Researcher: A methionine on a helix marks this site on a bacterial RNA-binding S4 domain-containing protein. The binder is an antibody Fv.

Target: MNDPLKIIAELKEEFVELYKILKFEGLVESGGMAKQIIADGQVIVNGEVETRKRKKIIAGDKIEYSGQSIDVKGKKVKP

Starting design: VH: EVQLQQSGPELVKPGASVKVSCKASGYTFTFHVIYWVKQSHGKSLEWIGYINPANGRTSYNQKFKGKATLTVDKSSSTAFMHLNSLTSEDSAVYYCARPLPAGLGGMAYWGQGTSVTVSS VL: DIVLTQSPASLAVSLGQRATISCKASQSLLYFGNNRLNWYQQKPGQPPKLLIYAASNRASAIPARFSGSGSGTDFTLNIHPVQEEDAATYYCQQTFNAPLTFGGGTKLEIK

Computed backbone of the complex, before any changes:
Amino acid sequence: MNDPLKIIAELKEEFVELYKILKFEGLVESGGMAKQIIADGQVIVNGEVETRKRKKIIAGDKIEYSGQSIDVKGKKVKP
Amino acid sequence: EVQLQQSGPELVKPGASVKVSCKASGYTFTFHVIYWVKQSHGKSLEWIGYINPANGRTSYNQKFKGKATLTVDKSSSTAFMHLNSLTSEDSAVYYCARPLPAGLGGMAYWGQGTSVTVSS
Amino acid sequence: DIVLTQSPASLAVSLGQRATISCKASQSLLYFGNNRLNWYQQKPGQPPKLLIYAASNRASAIPARFSGSGSGTDFTLNIHPVQEEDAATYYCQQTFNAPLTFGGGTKLEIK
């Protein structure tokens, strides 16, 4: 069962930009908000502060913000 | 300065309801979740649940499902906790709290607390 | 639910000495390289005050005499040297899984 503070995100592509996944998963209400909190050093990726708004997020990455987190998974293997 | 200002103490009879408010200032209200915490006299702290003001998403400690309802009003930057069907076991101090942005969930900012006393 | 067991329930420490408070978790709190364990100080009539987050990081404006250590299931808060204003109740808290849970508290008195 999913912990409501730990979101599991499955990528459709090889990566997604950090600011986009924060919005897509509902941690923020807009892309502009996402870019601001990233630039302000409020977002942690894989245990370290990340300030690059367009950081490429790949399967296995963990993103944390304001007591919430995203566990990033690769897309299912269906070739 | 981040501040969470809670509503004043409540003295109520069993079976009644109360609504505790938590007005946020000093930051953008929709940027951070609000936690609610109960502390009965002489006891430890219990997490009630949280609400994300950006989208209204809530989660509750199973112990408080059906007892507490969390809402927000974005226009007034205020979070609310509604407690229903009060009994003496609901007598406690209730806090709202906001996490650190990058502090991995630490509750850095707390309201002053709202005392709820249920007496016959 | 993750249970946090604090010990001792209370202790009295002489001014200037070391206070050591233990928090043991019912499961590992390690999540992607960081322990999801926080420490709070609470004085009567006040809300809790965050001292330590992620097991060992001091929160803003917290004096260096407060230090946290430990990993996995066993955590320690140290206060050295103890000062008069440190008389309070101390709580650990985990943020590994919901429901977020707190330890039972440890009351520190100054002899």

Modeller: All structures and binding outcomes here are computed, not measured. H: and L: mark heavy and light chain residues, numbered sequentially; unprefixed residues are the target's. The template is the best design so far.

Researcher: The first trial is H:R57Q/L:F32I. The arginine grazes I7, E25 and G26; the phenylalanine rests on K62. Better, worse or the same?

Modeller: Predicted about the same, so the template stays. H:Q57 brushes P4 and Q68, while L:I32 lies against N46 and K62, suggesting that this contact needs no ring.

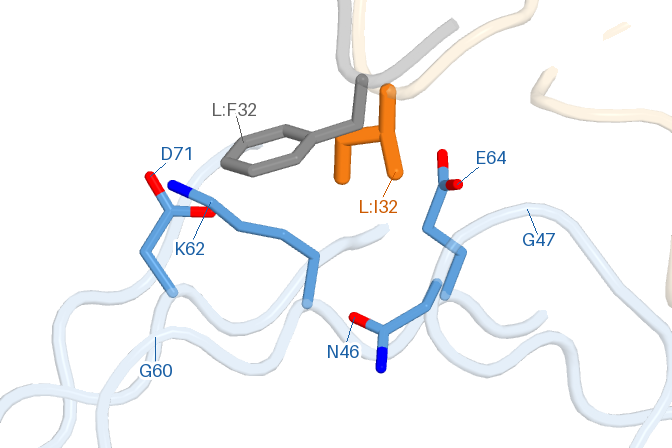
L:F32I near N46 and K62, with the old side chain gray, the new orange and target residues blue. These views use one predicted model apiece and draw its polar contacts as dashes; the description keeps to bonds found in a majority of the models.

Researcher: In H:T30K/H:A54K/L:N34Q/L:R36N, both heavy positions touch E29, L:N34 skims G47, and L:R36 pairs with E64. More or less avid?

Modeller: Far less, by prediction, with no reliable pose. Removing the E64 salt bridge may contribute.

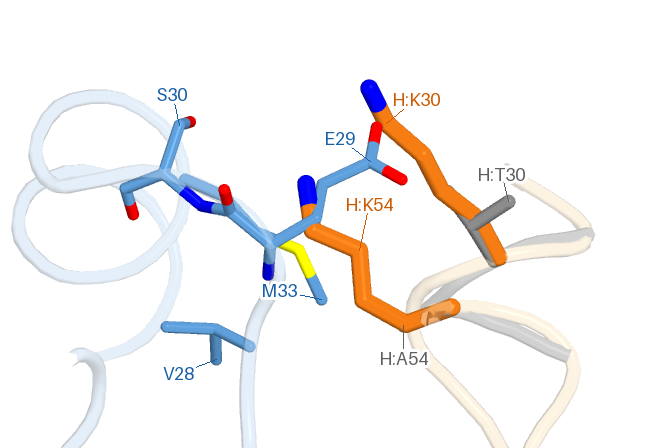
H:T30K/H:A54K overlaid on the earlier pose, near E29 and M33.

Researcher: Does H:P101Y/L:N34D do anything? The proline meets Q42; the asparagine skims G47.

Modeller: Yes, predicted binding weakens greatly, and the pose is uncertain. Proline may brace CDR-H3.

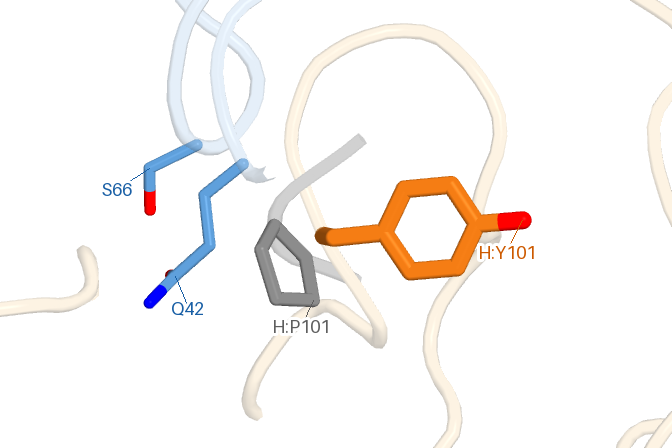
H:P101Y near Q42 and S66.

Researcher: H:V33L/H:P101T/H:G105S/L:F32G alters residues touching Q68, Q42, G67 (faintly) and K62, respectively. Does it sacrifice strength?

Modeller: Yes, a great deal in the model. Without a dependable pose, no single change can be blamed.

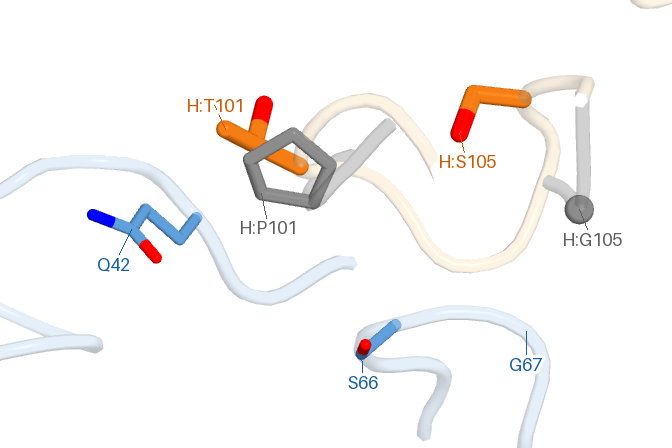
H:P101T/H:G105S overlaid on the earlier pose, near Q42, S66 and G67.

Researcher: Does H:A54G/L:Y31E damage the interface? The alanine grazes E29; the tyrosine contacts K6 and hydrogen-bonds to D71.

Modeller: No, predicted binding benefits, and this becomes the template. H:G54 still grazes E29, while L:E31 forms a salt bridge with K62. That pairing plausibly outweighs CDR-L3's lost hydrogen bonds to K6.

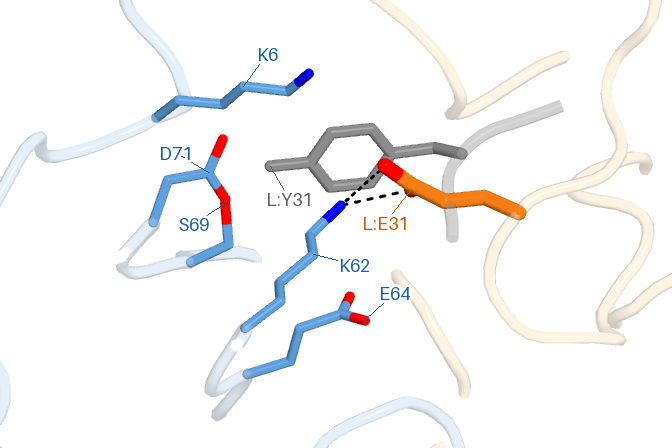
L:Y31E near K6, K62 and D71.

Researcher: A colleague thinks H:V33A/H:N55V/L:F96L/L:N97S binds more poorly. H:V33 contacts Q68, H:N55 bonds to G26's backbone, and the light pair brushes D3 and K6. Is that so?

Modeller: No, it is predicted stronger, and all four carry forward. H:A33 nestles against S66 with a backbone hydrogen bond, H:V55 covers G26, V28 and E29, and the light pair only brushes D3. Nonpolar packing may suit the G26 loop, though credit is shared.

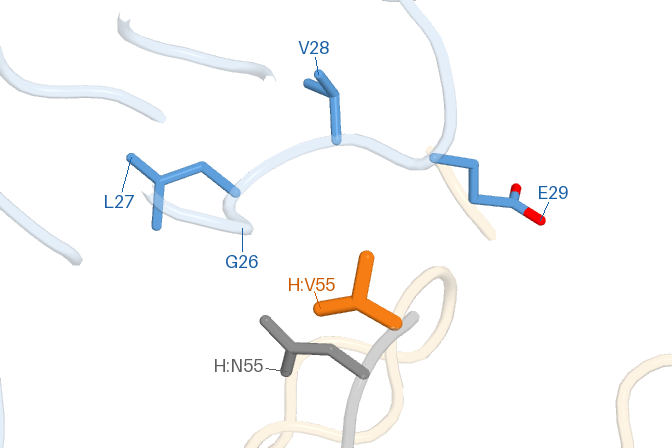
H:N55V near G26, V28 and E29.

Researcher: In H:F31G/H:N52Y, the phenylalanine covers M33, Q36 and I37, and the asparagine bonds to L27's backbone. How does it compare?

Modeller: Worse, by prediction. H:Y52 keeps its bond and adds packing, but H:G31 retains only the backbone bond to Y65. Uncovering the helix's hydrophobic patch is the likely cost.

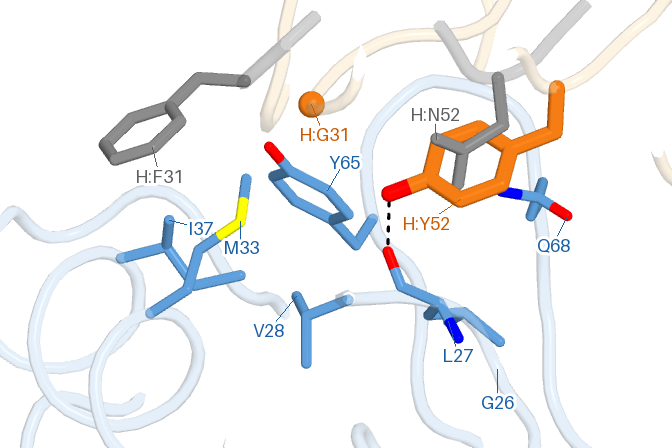
H:F31G/H:N52Y near L27, M33, I37 and Y65.

Researcher: H:F31Y/H:A33I/H:Y35H/H:P101W replaces residues on the helix and S66, and two that skim G67 and Q42. More or less avid?

Modeller: Much less, as modelled. H:Y31 loses Q36 and H:H35 drifts clear, while H:I33 reaches G67 and Q68 and H:W101 presses on Q42. The extra bulk may displace neighbours, since H:Y50 and H:S59 lose contacts.

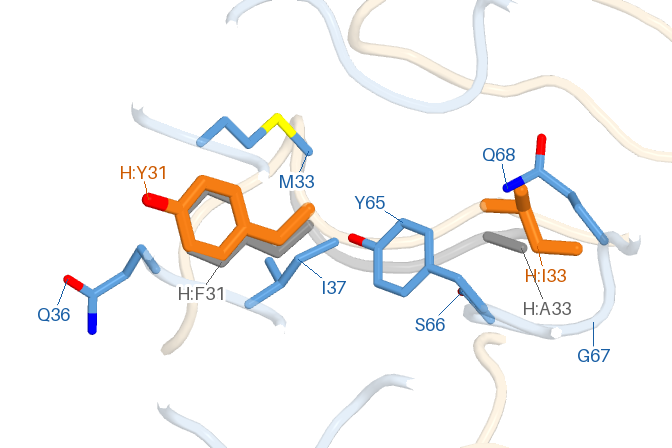
H:F31Y/H:A33I near M33, I37, S66 and Q68.

Researcher: Does H:L104I/L:L100V do anything? These leucines rest on I44 and L5.

Modeller: Yes, it weakens predicted binding. H:I104 leaves I44, and L:V100 scarcely reaches L5. Leucine, branching farther from the backbone, probably reaches these hydrophobic partners better.

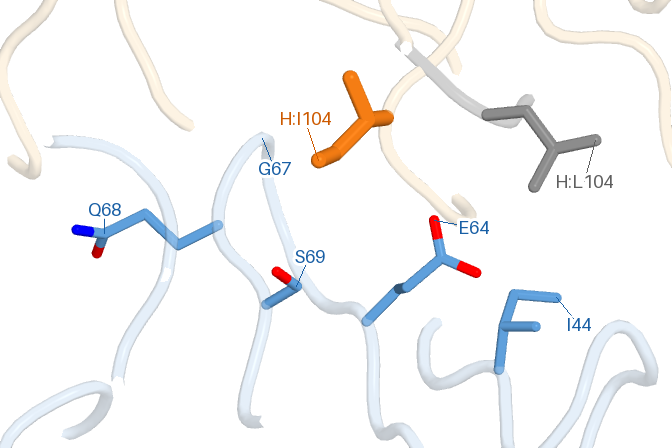
H:L104I near I44 and E64.

Researcher: H:F31L/L:F32R/L:R36Y/L:A98Y alters residues contacting, in order, the helix, N46 and K62, E64, and D3 through L5. Is strength sacrificed?

Modeller: No, predicted strength is about preserved; the template stays. H:L31 keeps M33 and I37. L:R32 hydrogen-bonds to N46 and G60, L:Y36 to E64, and L:Y98 to G67, perhaps offsetting the lost salt bridge and Q36 contact.

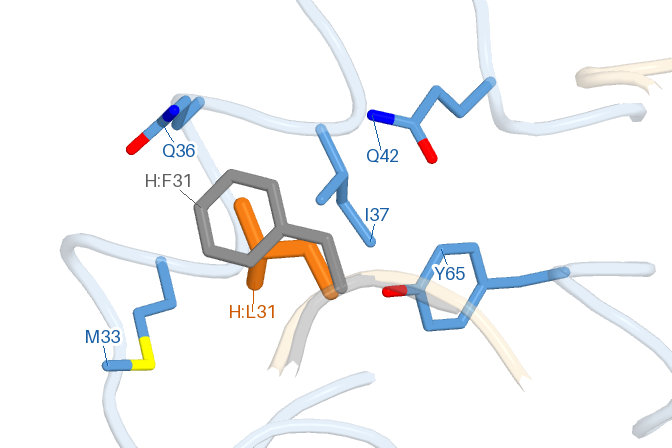
H:F31L near M33, Q36 and I37.

Researcher: Does H:F31L/L:F32W damage the interface? Those phenylalanines cover the helix and the N46–K62 pair.

Modeller: Yes, predicted binding suffers. L:W32 adds no partners, and H:L31 shifts to V28 and M33, leaving Q36 and I37. Leucine's fit seems to depend on accompanying changes.

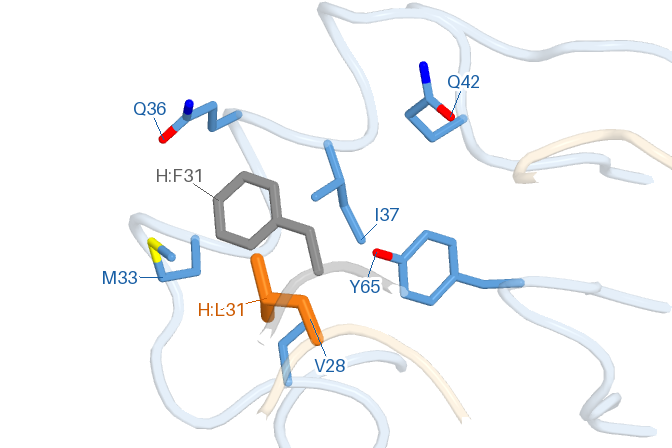
H:F31L near V28, M33 and I37.

Researcher: My colleague expects poorer binding from H:F31D/H:R57H/H:L104I/L:R36Y. The originals cover the helix, brush I7, E25 and Q68, rest on I44, and pair with E64. Agreed?

Modeller: Yes, far poorer in the prediction. L:Y36 hydrogen-bonds to K62 and E64, but H:H57 and H:I104 make only glancing contact. H:D31 loses Q36 and I37, and its charge probably suits M33 poorly.

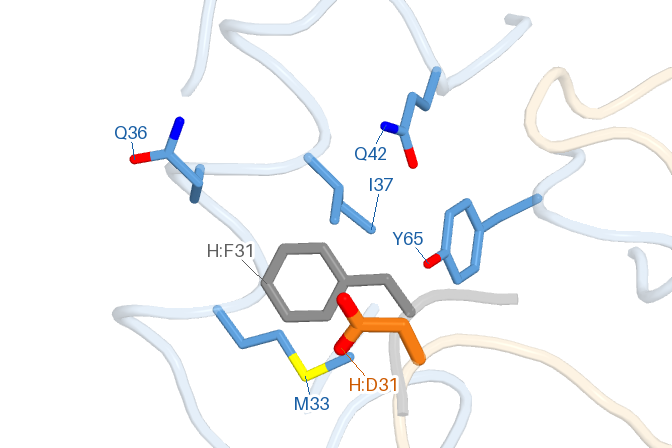
H:F31D near M33, Q36 and I37.

Researcher: In H:Y50H/H:L100I, the tyrosine contacts L5 and G67 and hydrogen-bonds to S66 and Q68; the leucine has no lasting contact. Better, worse or the same?

Modeller: Predicted better, making this the template. H:H50 keeps L5 and bonds to G67's backbone, and H:N52 settles against S66. The smaller ring may fit this loop more closely, though H:I100, still out of contact, could help indirectly.

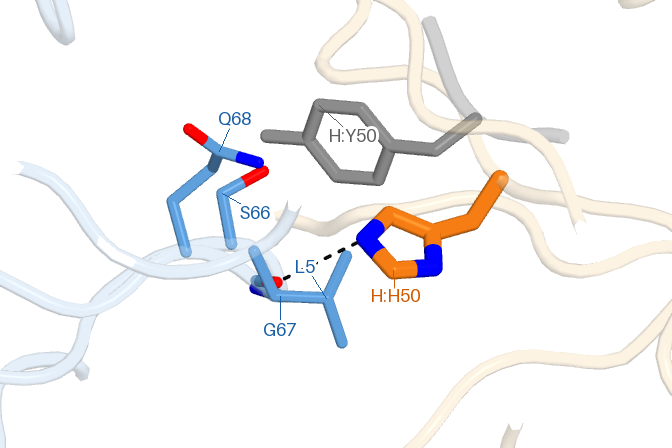
H:Y50H near L5, S66, G67 and Q68.

Researcher: Take H:Y35M/H:S59N/L:R36Q/L:L100F. In order, the originals graze G67, bond to Q68, pair with E64 and rest on L5. More or less avid?

Modeller: Far less, the model says. H:N59 and L:F100 both meet L5, while H:M35 and L:Q36 hold nothing steadily. Losing the polar links to E64 and Q68 probably matters.

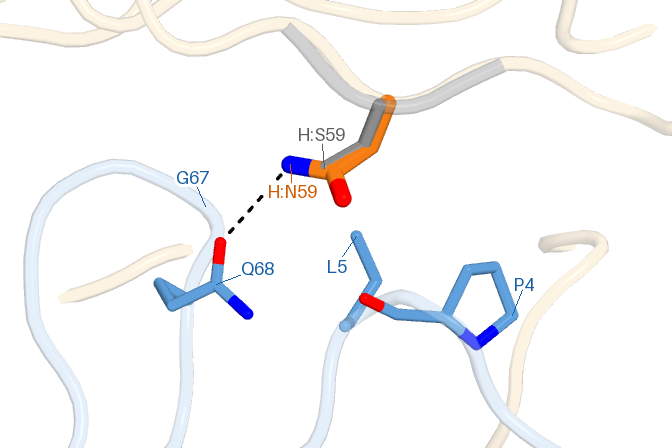
H:S59N near L5 and Q68.

Researcher: Does H:R57Y/L:E31Y do anything? The arginine now bonds to E25's backbone and lies on L27 and Q68; the glutamate pairs with K62.

Modeller: Yes, predicted binding drops sharply. The tyrosines bond to P4 and D71, respectively, but the K62 salt bridge disappears and H:H50 loses L5 and G67. Either loss could be responsible.

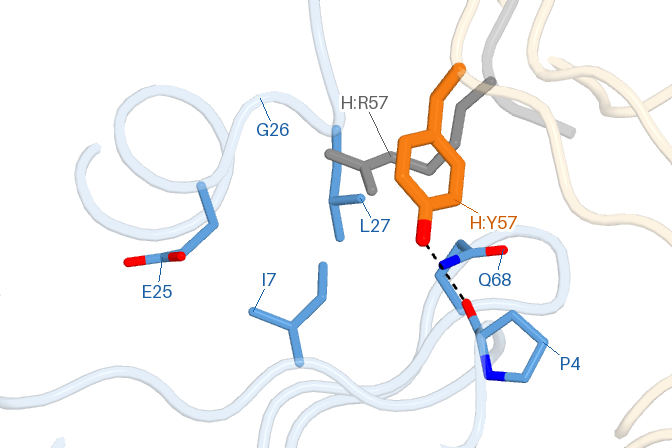
H:R57Y near P4, E25, L27 and Q68.

Researcher: Does H:G54F/L:S97F sacrifice strength? The glycine skims E29 and M33; the serine skims D3.

Modeller: Yes, as modelled. L:F97 remains peripheral. H:F54 contacts V28 and M33 while H:F31 loses M33, suggesting that the rings compete.

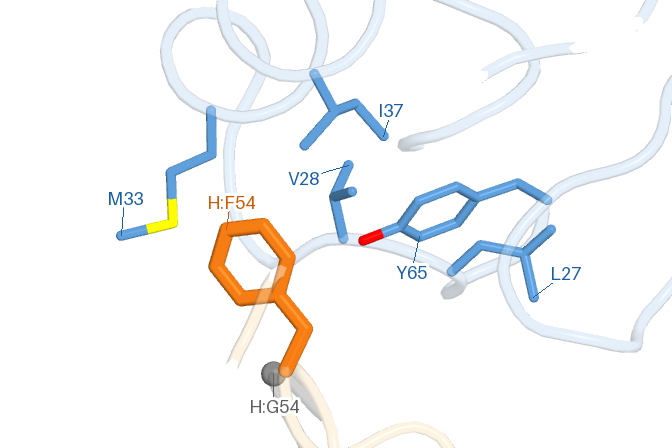
H:G54F near V28 and M33.

Researcher: Does H:H50Y/L:L96F damage the interface? The histidine holds L5 and G67; the leucine grazes D3.

Modeller: Yes, predicted binding suffers. H:Y50 bonds to Q68 instead of G67, and H:S59 loses its Q68 bond. L:F96 still just grazes D3, so position H:50 is the likelier cause.

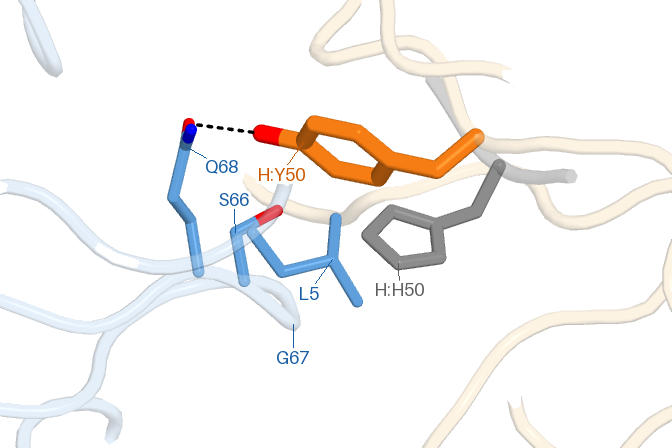
H:H50Y near L5, G67 and Q68.

Researcher: Which design is best overall?

Modeller: The one carrying H:V33A/H:Y50H/H:A54G/H:N55V/H:L100I/L:Y31E/L:F96L/L:N97S, predicted to bind far better than the start, with a confidently modelled interface.

Final design: VH: EVQLQQSGPELVKPGASVKVSCKASGYTFTFHAIYWVKQSHGKSLEWIGHINPGVGRTSYNQKFKGKATLTVDKSSSTAFMHLNSLTSEDSAVYYCARPIPAGLGGMAYWGQGTSVTVSS VL: DIVLTQSPASLAVSLGQRATISCKASQSLLEFGNNRLNWYQQKPGQPPKLLIYAASNRASAIPARFSGSGSGTDFTLNIHPVQEEDAATYYCQQTLSAPLTFGGGTKLEIK

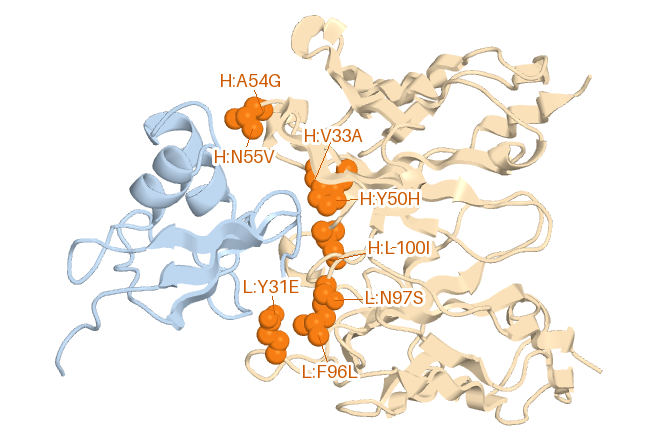
The final complex, target pale blue and binder pale orange, with changed side chains as orange spheres.

Researcher: What does this target want?

Modeller: The predictions favor nonpolar cover: H:F31 over M33 and I37, H:V55 on L27 and V28, H:L104 on I44, and L:L100 on L5. Near S66 and G67 they favor small H:A33 and a compact hydrogen-bonding ring, H:H50, with H:S59 bonding to Q68. Opposite charges suit the rest: L:E31 for K62, L:R36 for E64 and H:K74 for E29.

They disfavor glycine or aspartate at H:31, bulk at H:54, replacing H:P101, and leaving E64 without a partner. Every trial combines changes, so each preference remains an inference.